Let's begin with the design we start from: a nanobody, a small single-domain antibody fragment, that meets its target mostly through its third binding loop, CDR3, with help from the second, CDR2. Its sequence is this: EVQLVESGGGLVQPGGSLRLSCAASGFTFSNSGMAWFRQAPGKEREGVSGILTIDGATYYADSVKGRFTISSDNAKNTVYLQMNSLRPEDTAVYYCARNGIPGAITLDESDYDYWGKGTLVTVSS
The target is an MBG domain-containing protein from Pseudomonas aeruginosa, and the stretch used here, which may be just one domain of it, reads: ALLNVIADAKTKVYGDADPSLTYQVSGLKNGDTAGAVLNGGSLSRVAGENVGVYGINQGDLALNSGNYDLSYQGNNLTSA

Computed backbone of the complex, before any changes:
Amino acid sequence: ALLNVIADAKTKVYGDADPSLTYQVSGLKNGDTAGAVLNGGSLSRVAGENVGVYGINQGDLALNSGNYDLSYQGNNLTSA
Amino acid sequence: EVQLVESGGGLVQPGGSLRLSCAASGFTFSNSGMAWFRQAPGKEREGVSGILTIDGATYYADSVKGRFTISSDNAKNTVYLQMNSLRPEDTAVYYCARNGIPGAITLDESDYDYWGKGTLVTVSS
Repeated sequence: ALLNVIADAKTKVYGDADPSLTYQVSGLKNGDTAGAVLNGGSLSRVAGENVGVYGINQGDLALNSGNYDLSYQGNNLTSA
Repeated sequence: EVQLVESGGGLVQPGGSLRLSCAASGFTFSNSGMAWFRQAPGKEREGVSGILTIDGATYYADSVKGRFTISSDNAKNTVYLQMNSLRPEDTAVYYCARNGIPGAITLDESDYDYWGKGTLVTVSS
């Protein structure tokens, strides 16, 4: 089955700490939960502190189940 | 080798429009942070706008928001800058640049590792 993980867009003010990176999950089957089918890993983002836009990558988030194929859609952190 | 070639500069009256092009080669254009910078005589080079070519996300300097639009055409390996409502203070040499990190755009020139030679835009009566 296809499991979709879509990163949430994030923003911050220059000089502030980064927000936690979060995502949405769809395509769970048979009462499975995201916590059971994913490994508890974290998204990451492209390095940099200057004002700008930085991609959010899958990081070490991965499947913890052989019943799914993972589709990751990234998003961006905007520092303004 | 990475090459960035700007074109489309010229003389235009205040309130007019120009479209700049930056033809890119020598790297994976479709996953790149691309930006326009400008330098007016006697001034430091400043960031104008950037685009992430992979998803089309953009960023603009406050001075050009609402007047300038950056875009890209991944099939042509080209970045564009549509400049509308031009003012005399927009007079500058405009440079195309590539971010050293493909997934980022900033308006800080130190983040950019390859630069075109520039195209002159003059806004004058």

I number residues sequentially along each chain, so the nanobody positions aren't in a standard antibody scheme. And please keep one thing in mind: the structures are models, and every binding outcome is a computed prediction made from those models, not a measurement.

So how does the starting design sit? The target offers a strand running from G52 to I56, flanked by loop residues such as V46, N50 and N57. In CDR3, the binder's G103 and I105 form backbone-to-backbone hydrogen bonds with the target's G55 and V53. Around that core, the binder's I101 rests against V46, A104 against Y54, and T106 against N50 and V51. Two binder aspartates, D108 and D111, hydrogen-bond to N50. From CDR2, L52 and Y59 cover V53, Y59 also reaches V51, and D55 hydrogen-bonds to N76. I'll call the running best design the parent, and each candidate is compared with it.

The first candidate carries four swaps: L to M at position 52 in CDR2, and I to L at position 105, T to L at position 106 and D to S at position 111 in CDR3. Taken together, they give a variant that may well bind the target far less tightly than the parent, by prediction. In the parent, L52 and I105 cover V53, T106 touches N50 and V51, and D111 hydrogen-bonds to N50. The model can't place the new side chains reliably, so their contacts are unknown. One plausible factor is the loss of a charged partner for N50 at position 111, but four swaps came at once and none can be singled out. The parent stays as it was.

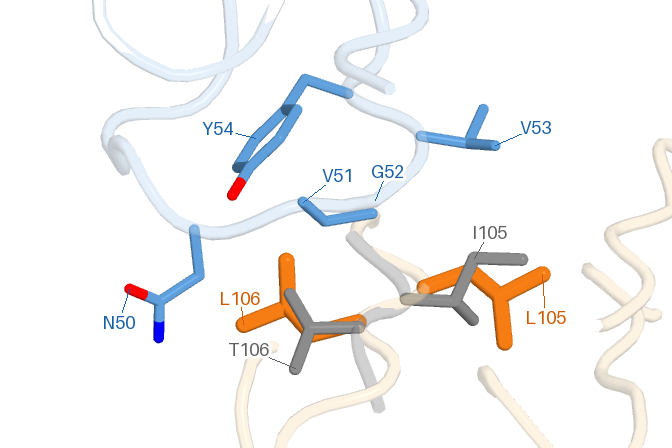
T to L at position 106 and I to L at position 105, with the old side chains in gray, the new ones in orange and the target's N50, V51, G52, V53 and Y54 in blue. These views use one predicted model apiece and draw its polar contacts as dashes; the discussion ignores those that don't recur across predictions.

Next, a single swap in CDR3: I to Q at position 101. With this change, the binder is predicted to hold the target more firmly. I101 gives only a greasy contact with V46. Q101 keeps that contact and adds a hydrogen bond from its side chain to the backbone of A47. The likely reason is that a polar side chain can use a polar backbone that isoleucine has to ignore. Because this swap stands alone, the gain belongs to it. Q101 is carried forward, and this is our new parent.

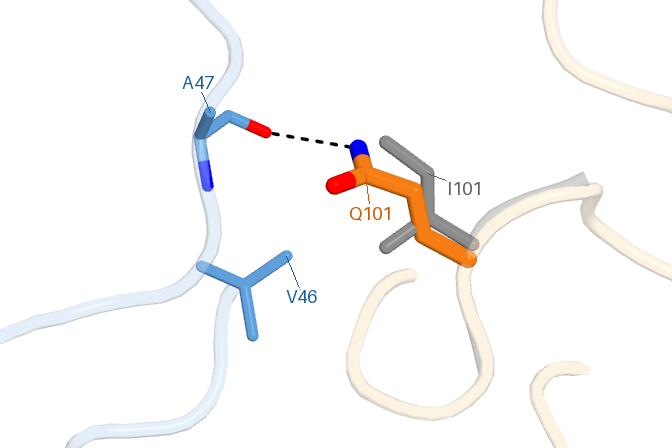
I to Q at position 101, shown beside the target's V46 and A47.

Now four swaps again: L to P at position 52, D to E at position 55 and Y to F at position 59, all in CDR2, plus L to W at position 107 in CDR3. Binding was evaluated for the set, which is predicted to hurt binding badly. Before the change, L52 and Y59 cover V53, D55 hydrogen-bonds to N76, and L107 only grazes V51. Afterwards, none of the four has a dependable modelled position. Proline is rigid and tryptophan is very large, so either might disturb its loop, but the set doesn't tell us which swap matters. We keep the parent.

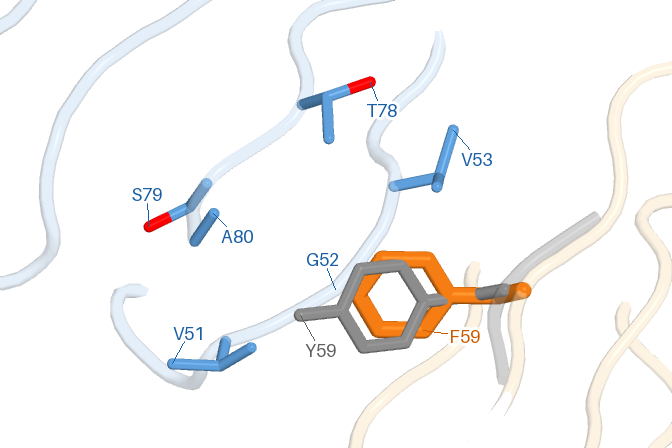
Y to F at position 59, laid onto the earlier design's pose, with the target's V51, G52, V53, T78, S79 and A80.

This candidate has D to E at position 55, A to I at position 104 and I to V at position 105. If all three are made, binding to the target is likely to be much poorer, according to the model. D55 is the hydrogen-bonding partner of N76, A104 sits against Y54, and I105 covers V53 while its backbone pairs with the same residue. The variant's own contacts can't be read with confidence. Isoleucine is much bulkier than alanine, so crowding near Y54 is a possible cause, no more than that. The parent is unchanged.

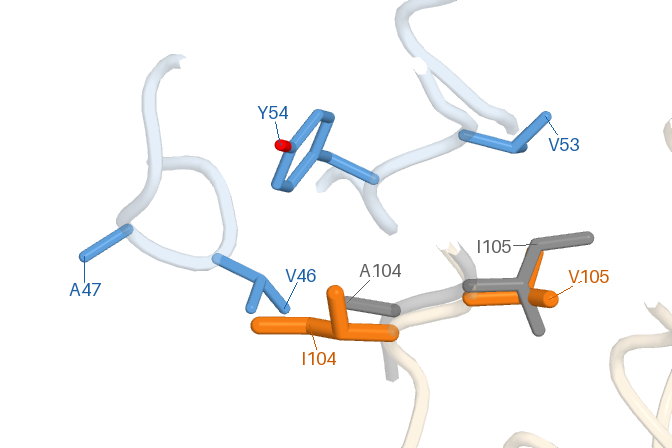
A to I at position 104 and I to V at position 105, laid onto the earlier design's pose, with the target's V46, A47, V53 and Y54.

Staying in CDR3, we take G to E at position 103, L to F at position 107 and D to E at position 108. Taken together, these make a variant that may well bind the target far less tightly than the parent, again by prediction. Here the pose is readable. E103 keeps the backbone hydrogen bond to G55, and F107 touches V51 as lightly as L107 did. But E108 loses the hydrogen bond to N50 and keeps only the contact, and L52 comes away from V53, while Y59 gains G52. Glutamate has the same charge as aspartate but is longer, which perhaps suits N50 less well. The swaps aren't separated, and the parent stands.

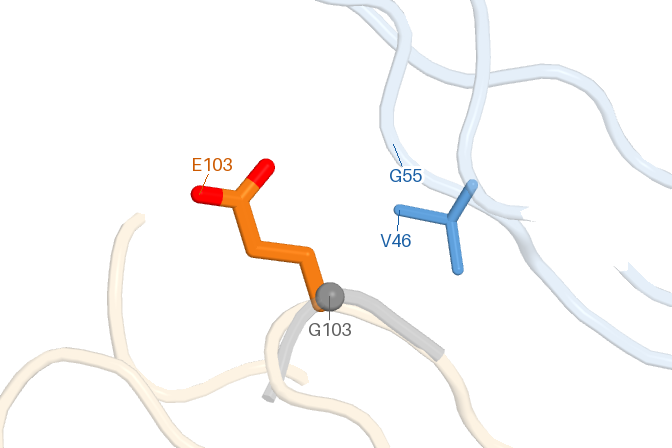
G to E at position 103, near the target's V46 and G55.

The next candidate reaches into CDR1: N to Y at position 31, along with A to V at position 104, I to G at position 105 and T to P at position 106. With these four, the binder is predicted to hold the target far less firmly. N31 has no steady contact to lose. The others do: A104 with Y54, I105 with V53, and T106 with N50. The new arrangement is too uncertain to describe, but glycine has no side chain with which to cover V53, and that probably contributes. We go on with the same parent.

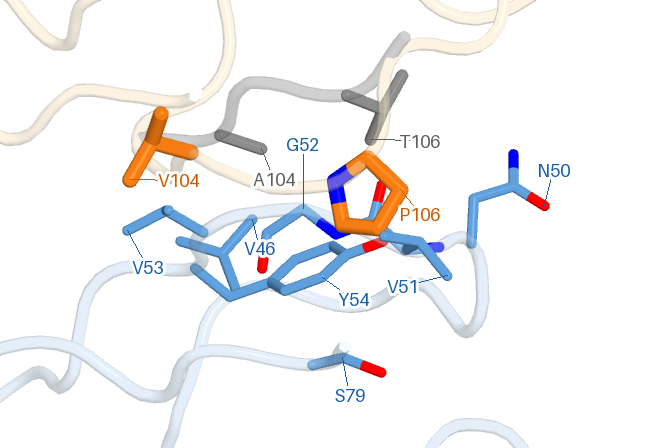
A to V at position 104 and T to P at position 106, laid onto the earlier design's pose, with the target's V46, N50, V51, G52, V53, Y54 and S79.

One swap this time, near the start of CDR3: G to S at position 100. Binding was evaluated for it, and the prediction is that it neither helps nor hurts. Neither G100 nor S100 has a steady contact with the target, so a small polar side chain here has little to act on. The parent isn't replaced.

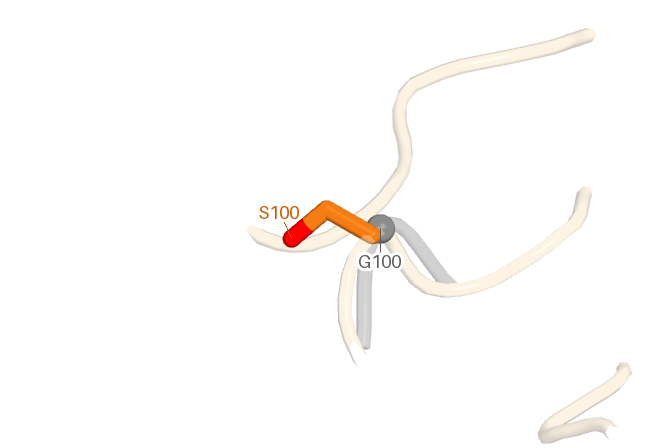
G to S at position 100, with no target residue close enough to be drawn.

Four swaps now: D to S at position 55 in CDR2, then G to T at position 103, T to Y at position 106 and L to I at position 107 in CDR3. If they are made together, binding to the target is likely to be much poorer, the model says. D55 has its hydrogen bond to N76, G103 its backbone bond to G55, T106 its contact with N50, and L107 a light touch on V51. We can't say what replaces them, since the variant isn't confidently posed. Tyrosine is far larger than threonine, so a poor fit at position 106 is one possibility among several. The parent holds its place.

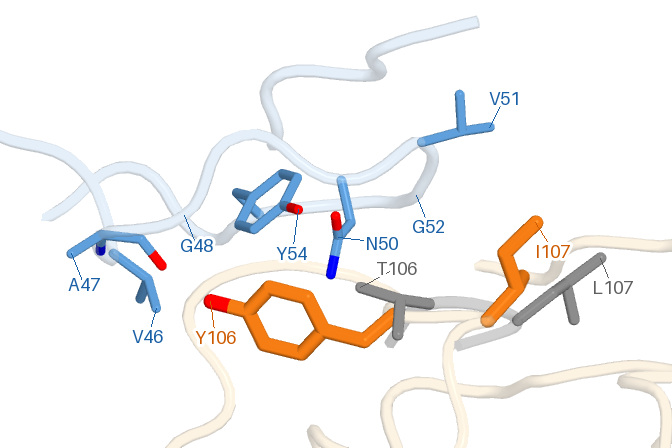
T to Y at position 106 and L to I at position 107, laid onto the earlier design's pose, with the target's V46, A47, G48, N50, V51, G52 and Y54.

Back to a single swap, in CDR2: A to V at position 57. Taken alone, this variant may well bind the target less tightly than the parent, by prediction. Yet A57 and V57 both make only slight contact with V53 and N76, so the contact list doesn't explain the drop. The extra bulk of valine may be unwelcome, but that's a guess. A57 stays.

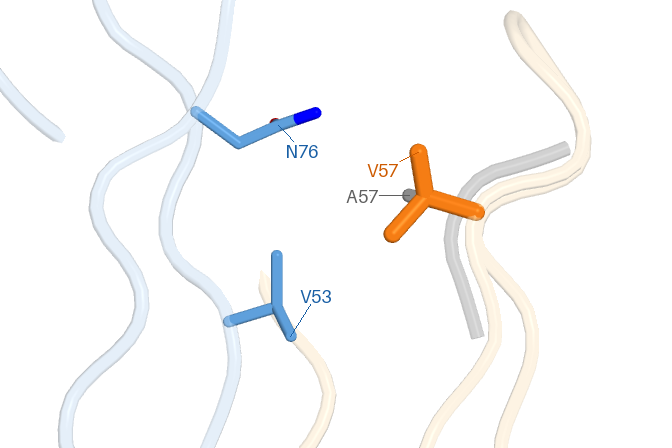
A to V at position 57, beside the target's V53 and N76.

Here we have L to A at position 52 and Y to E at position 59 in CDR2, with I to D at position 105 and D to Y at position 111 in CDR3. With this set, the binder is predicted to hold the target far less firmly. In the parent, L52, Y59 and I105 all gather around V53, and D111 hydrogen-bonds to N50. The variant's contacts can't be trusted, but the chemistry is suggestive: two of those three positions now carry a negative charge where the target offers a greasy valine. The parent remains.

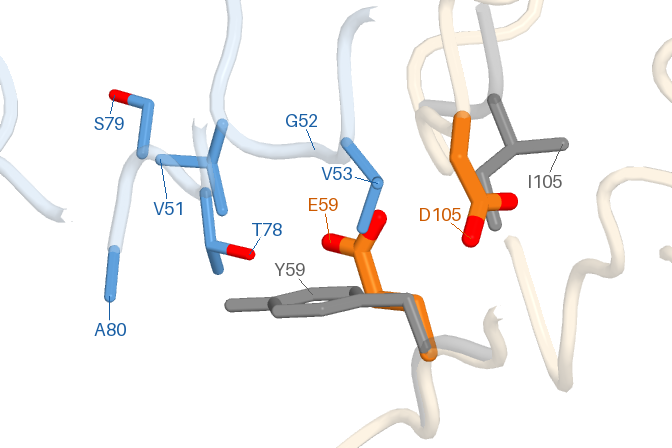
Y to E at position 59 and I to D at position 105, laid onto the earlier design's pose, with the target's V51, G52, V53, T78, S79 and A80.

In CDR1 we try S to A at position 32. Binding was evaluated for this swap, which is predicted to neither help nor hurt. S32 has no steady contact with the target, and neither does A32, so losing the hydroxyl costs nothing visible at the interface. The parent keeps its serine.

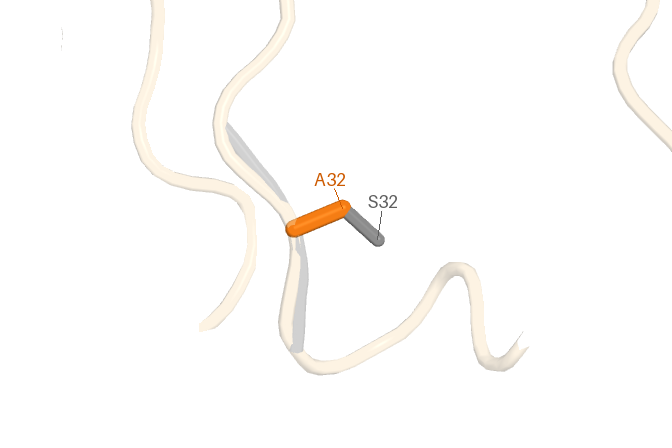
S to A at position 32, with no target residue close enough to be drawn.

Now L to I at position 52, D to Y at position 55 and L to F at position 107. If these are made, binding to the target is likely to be much poorer, on the model's reckoning, and this one is instructive. Y55 looks busy: it touches G55 and G74, and hydrogen-bonds to the backbone of I56 and to N57. I52 even adds Y54 to its contact with V53. But D55's bond to N76 is gone, Q101 loses its bond to the backbone of A47, and D108 loses its contact with N50. New contacts at one place perhaps don't repay those lost elsewhere. No update to the parent.

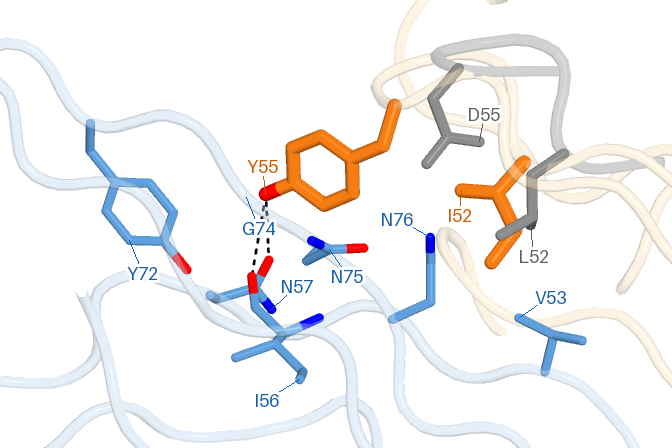
D to Y at position 55 and L to I at position 52, with the target's V53, I56, N57, Y72, G74, N75 and N76.

Four swaps across two loops: N to T at position 31 and S to A at position 32 in CDR1, and P to D at position 102 and I to F at position 105 in CDR3. Taken together, they give a variant that may well bind the target more tightly than the parent, by prediction. The CDR1 pair still makes no steady contact, and D102 only brushes V46. F105 keeps both the backbone hydrogen bond and the side-chain contact with V53. Nearby, A104 gains V46, and L107 gains a backbone hydrogen bond with V51, though Y59 leaves V53 and D108 loses its hydrogen bond to N50. A broad aromatic ring over V53 may help, but the swaps weren't tested apart. All four go forward in the new parent.

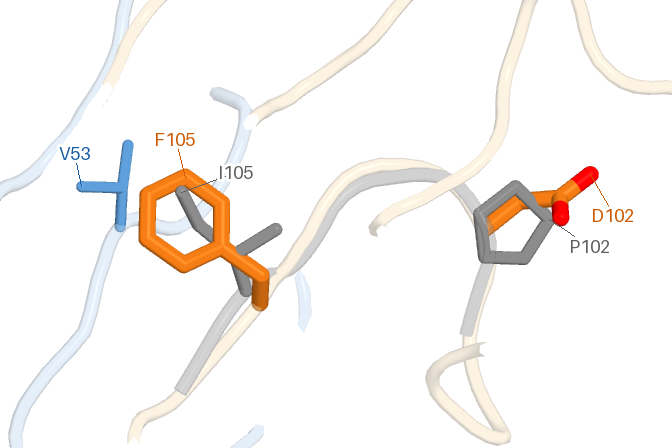
I to F at position 105 and P to D at position 102, with the target's V53.

On this new parent, a single swap in CDR2: T to V at position 58. With it, the binder is predicted to hold the target just as firmly. Both T58 and V58 only skim V53. The two side chains are similar in size, so trading a hydroxyl for a methyl probably changes little at such a marginal contact. T58 is kept.

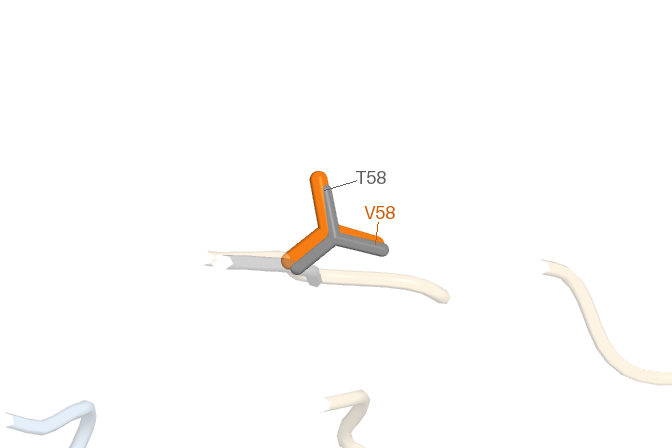
T to V at position 58, with no target residue close enough to be drawn.

The next candidate combines Y to L at position 59 in CDR2 with G to R at position 103 and L to F at position 107 in CDR3. Binding was evaluated for the trio, which is predicted to help. Y59 had been touching V51, T78 and A80; L59 sits against G52 and V53 instead. R103 keeps the backbone bond to G55 and adds a hydrogen bond to N57, a polar partner that glycine had no side chain to reach. F107 keeps the backbone bond to V51, and D108 regains its hydrogen bond to N50. How the credit divides is still open. All three swaps are carried into the new parent.

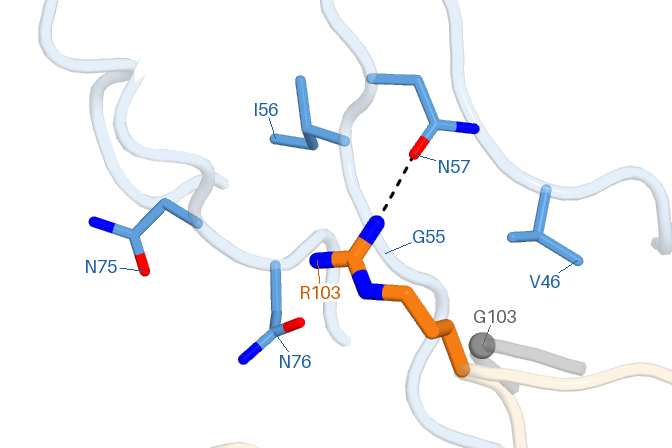
G to R at position 103, with the target's V46, G55, I56, N57, N75 and N76.

From here we try L to Q at position 52, A to V at position 104 and F to L at position 105. If all three are made, binding to the target is likely to be much poorer, by prediction. V104 and L105 keep the listed contacts of the residues they replace. Q52, however, has only faint contact with V53 and its neighbours, F107 loses its backbone bond to V51, and D108 loses its contact with N50. Putting a polar side chain where leucine covered a valine is a likely part of the problem, though not a proven one. The parent is retained.

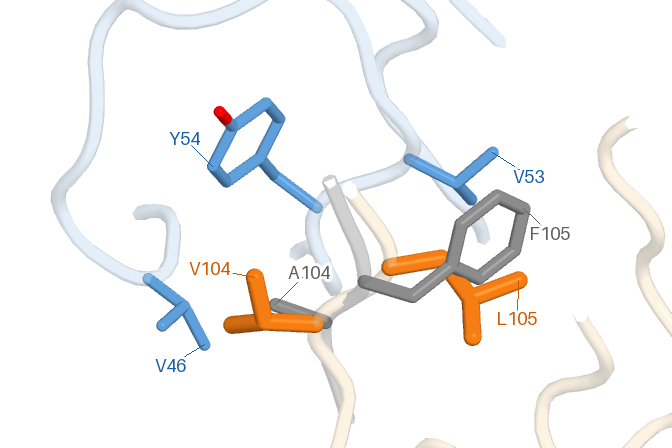
A to V at position 104 and F to L at position 105, with the target's V46, V53 and Y54.

Now a swap that returns one position to its original residue: L to Y at position 59. Taken alone, this variant may well bind the target less tightly than the parent, the model predicts. Y59 goes back to V51, T78 and A80, and gives up G52 and V53. So with R103 and F107 in place, leucine is favored here, perhaps because a compact greasy side chain suits V53 better. That isolates part of the previous gain. L59 stays.

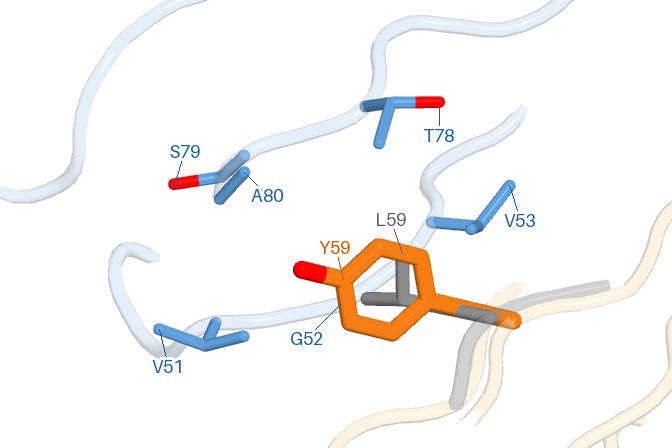
L to Y at position 59, with the target's V51, G52, V53, T78, S79 and A80.

Three more swaps: L to I at position 59, F to M at position 105 and T to R at position 106. With these, the binder is predicted to hold the target far less firmly. L59 and F105 both cover V53, and T106 sits against N50 and Y54. The replacements have no reliable pose. Arginine is long and charged where threonine is small, so it may simply not fit, but the other two swaps could matter as much. Again the parent survives.

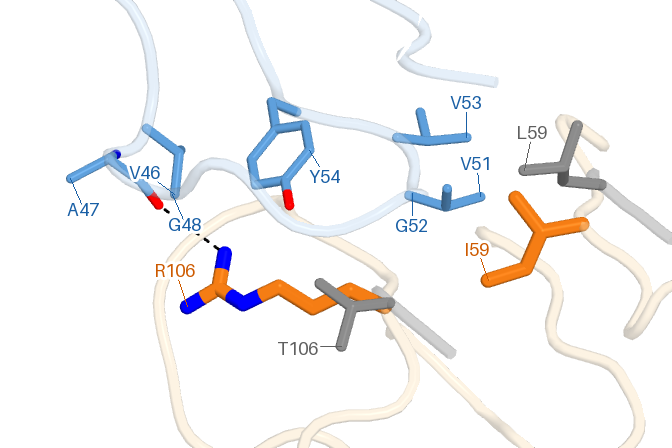
T to R at position 106 and L to I at position 59, with the target's V46, A47, G48, V51, G52, V53 and Y54.

And finally A to Q at position 57 and L to T at position 59 in CDR2, with Q to Y at position 101 and F to W at position 105 in CDR3. Binding was evaluated for the four together, and they are predicted to hurt it badly. The parent's Q101 bonds to the backbone of A47 and touches V46, L59 and F105 cover V53, and A57 makes slight contact nearby. What the variant does instead is unclear. Three of the four side chains grow, so crowding is a reasonable suspicion. The parent is not displaced.

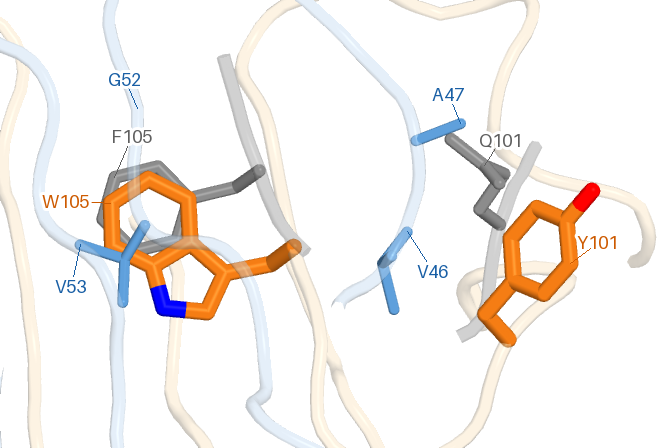
F to W at position 105 and Q to Y at position 101, with the target's V46, A47, G52 and V53.

So the overall best is the parent that came out of the Y59L, G103R and L107F candidate, and it is predicted to bind far better than the starting design. Its sequence is: EVQLVESGGGLVQPGGSLRLSCAASGFTFSTAGMAWFRQAPGKEREGVSGILTIDGATLYADSVKGRFTISSDNAKNTVYLQMNSLRPEDTAVYYCARNGQDRAFTFDESDYDYWGKGTLVTVSS

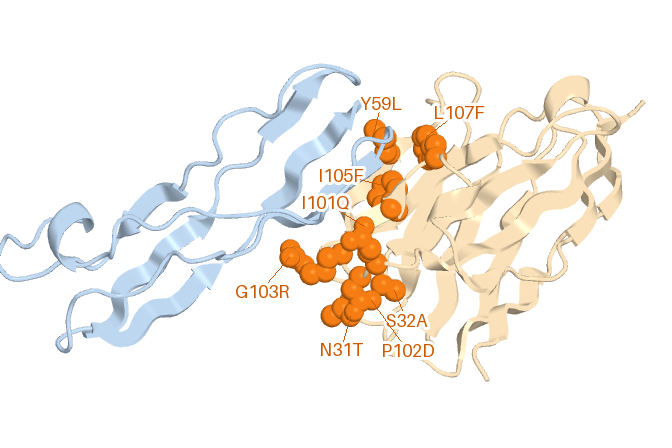
The whole final complex, with the target in pale blue, the binder in pale orange and the side chains that differ from the start as orange spheres.

What does this target want from a binder, then, as far as the predictions go? First, greasy cover for V53. L52, L59 and F105 supply it. Leucine at 59 beats tyrosine in a direct test; phenylalanine at 105 arrived in a winning group, so its own share is unknown. Every replacement tried at 52 sat in a losing group, which favors keeping leucine without proving it.

Second, polar side chains where the target has polar partners. Q101, reaching the backbone of A47, is the clearest case, since it was tested alone. R103, bonding to N57, is promising but came with other swaps. D55 facing N76, and D108 and D111 facing N50, are best left alone: every set that changed them lost, though always with other changes aboard. D108's bond isn't strictly essential, because one improved design lacked it.

Third, modest side chains in tight company. A57 is favored over valine by a direct test, and A104 and T106 lost whenever they were replaced, always in groups. At 107, phenylalanine is in the best design but also appeared in two losing sets, so its value seems to depend on its surroundings.

Positions 32, 58 and 100 tolerated their single swaps, so they offer freedom rather than gain. What the predictions advise against is charge facing V53, bulk at 57, and trading away the N50 and N76 partners for contacts elsewhere.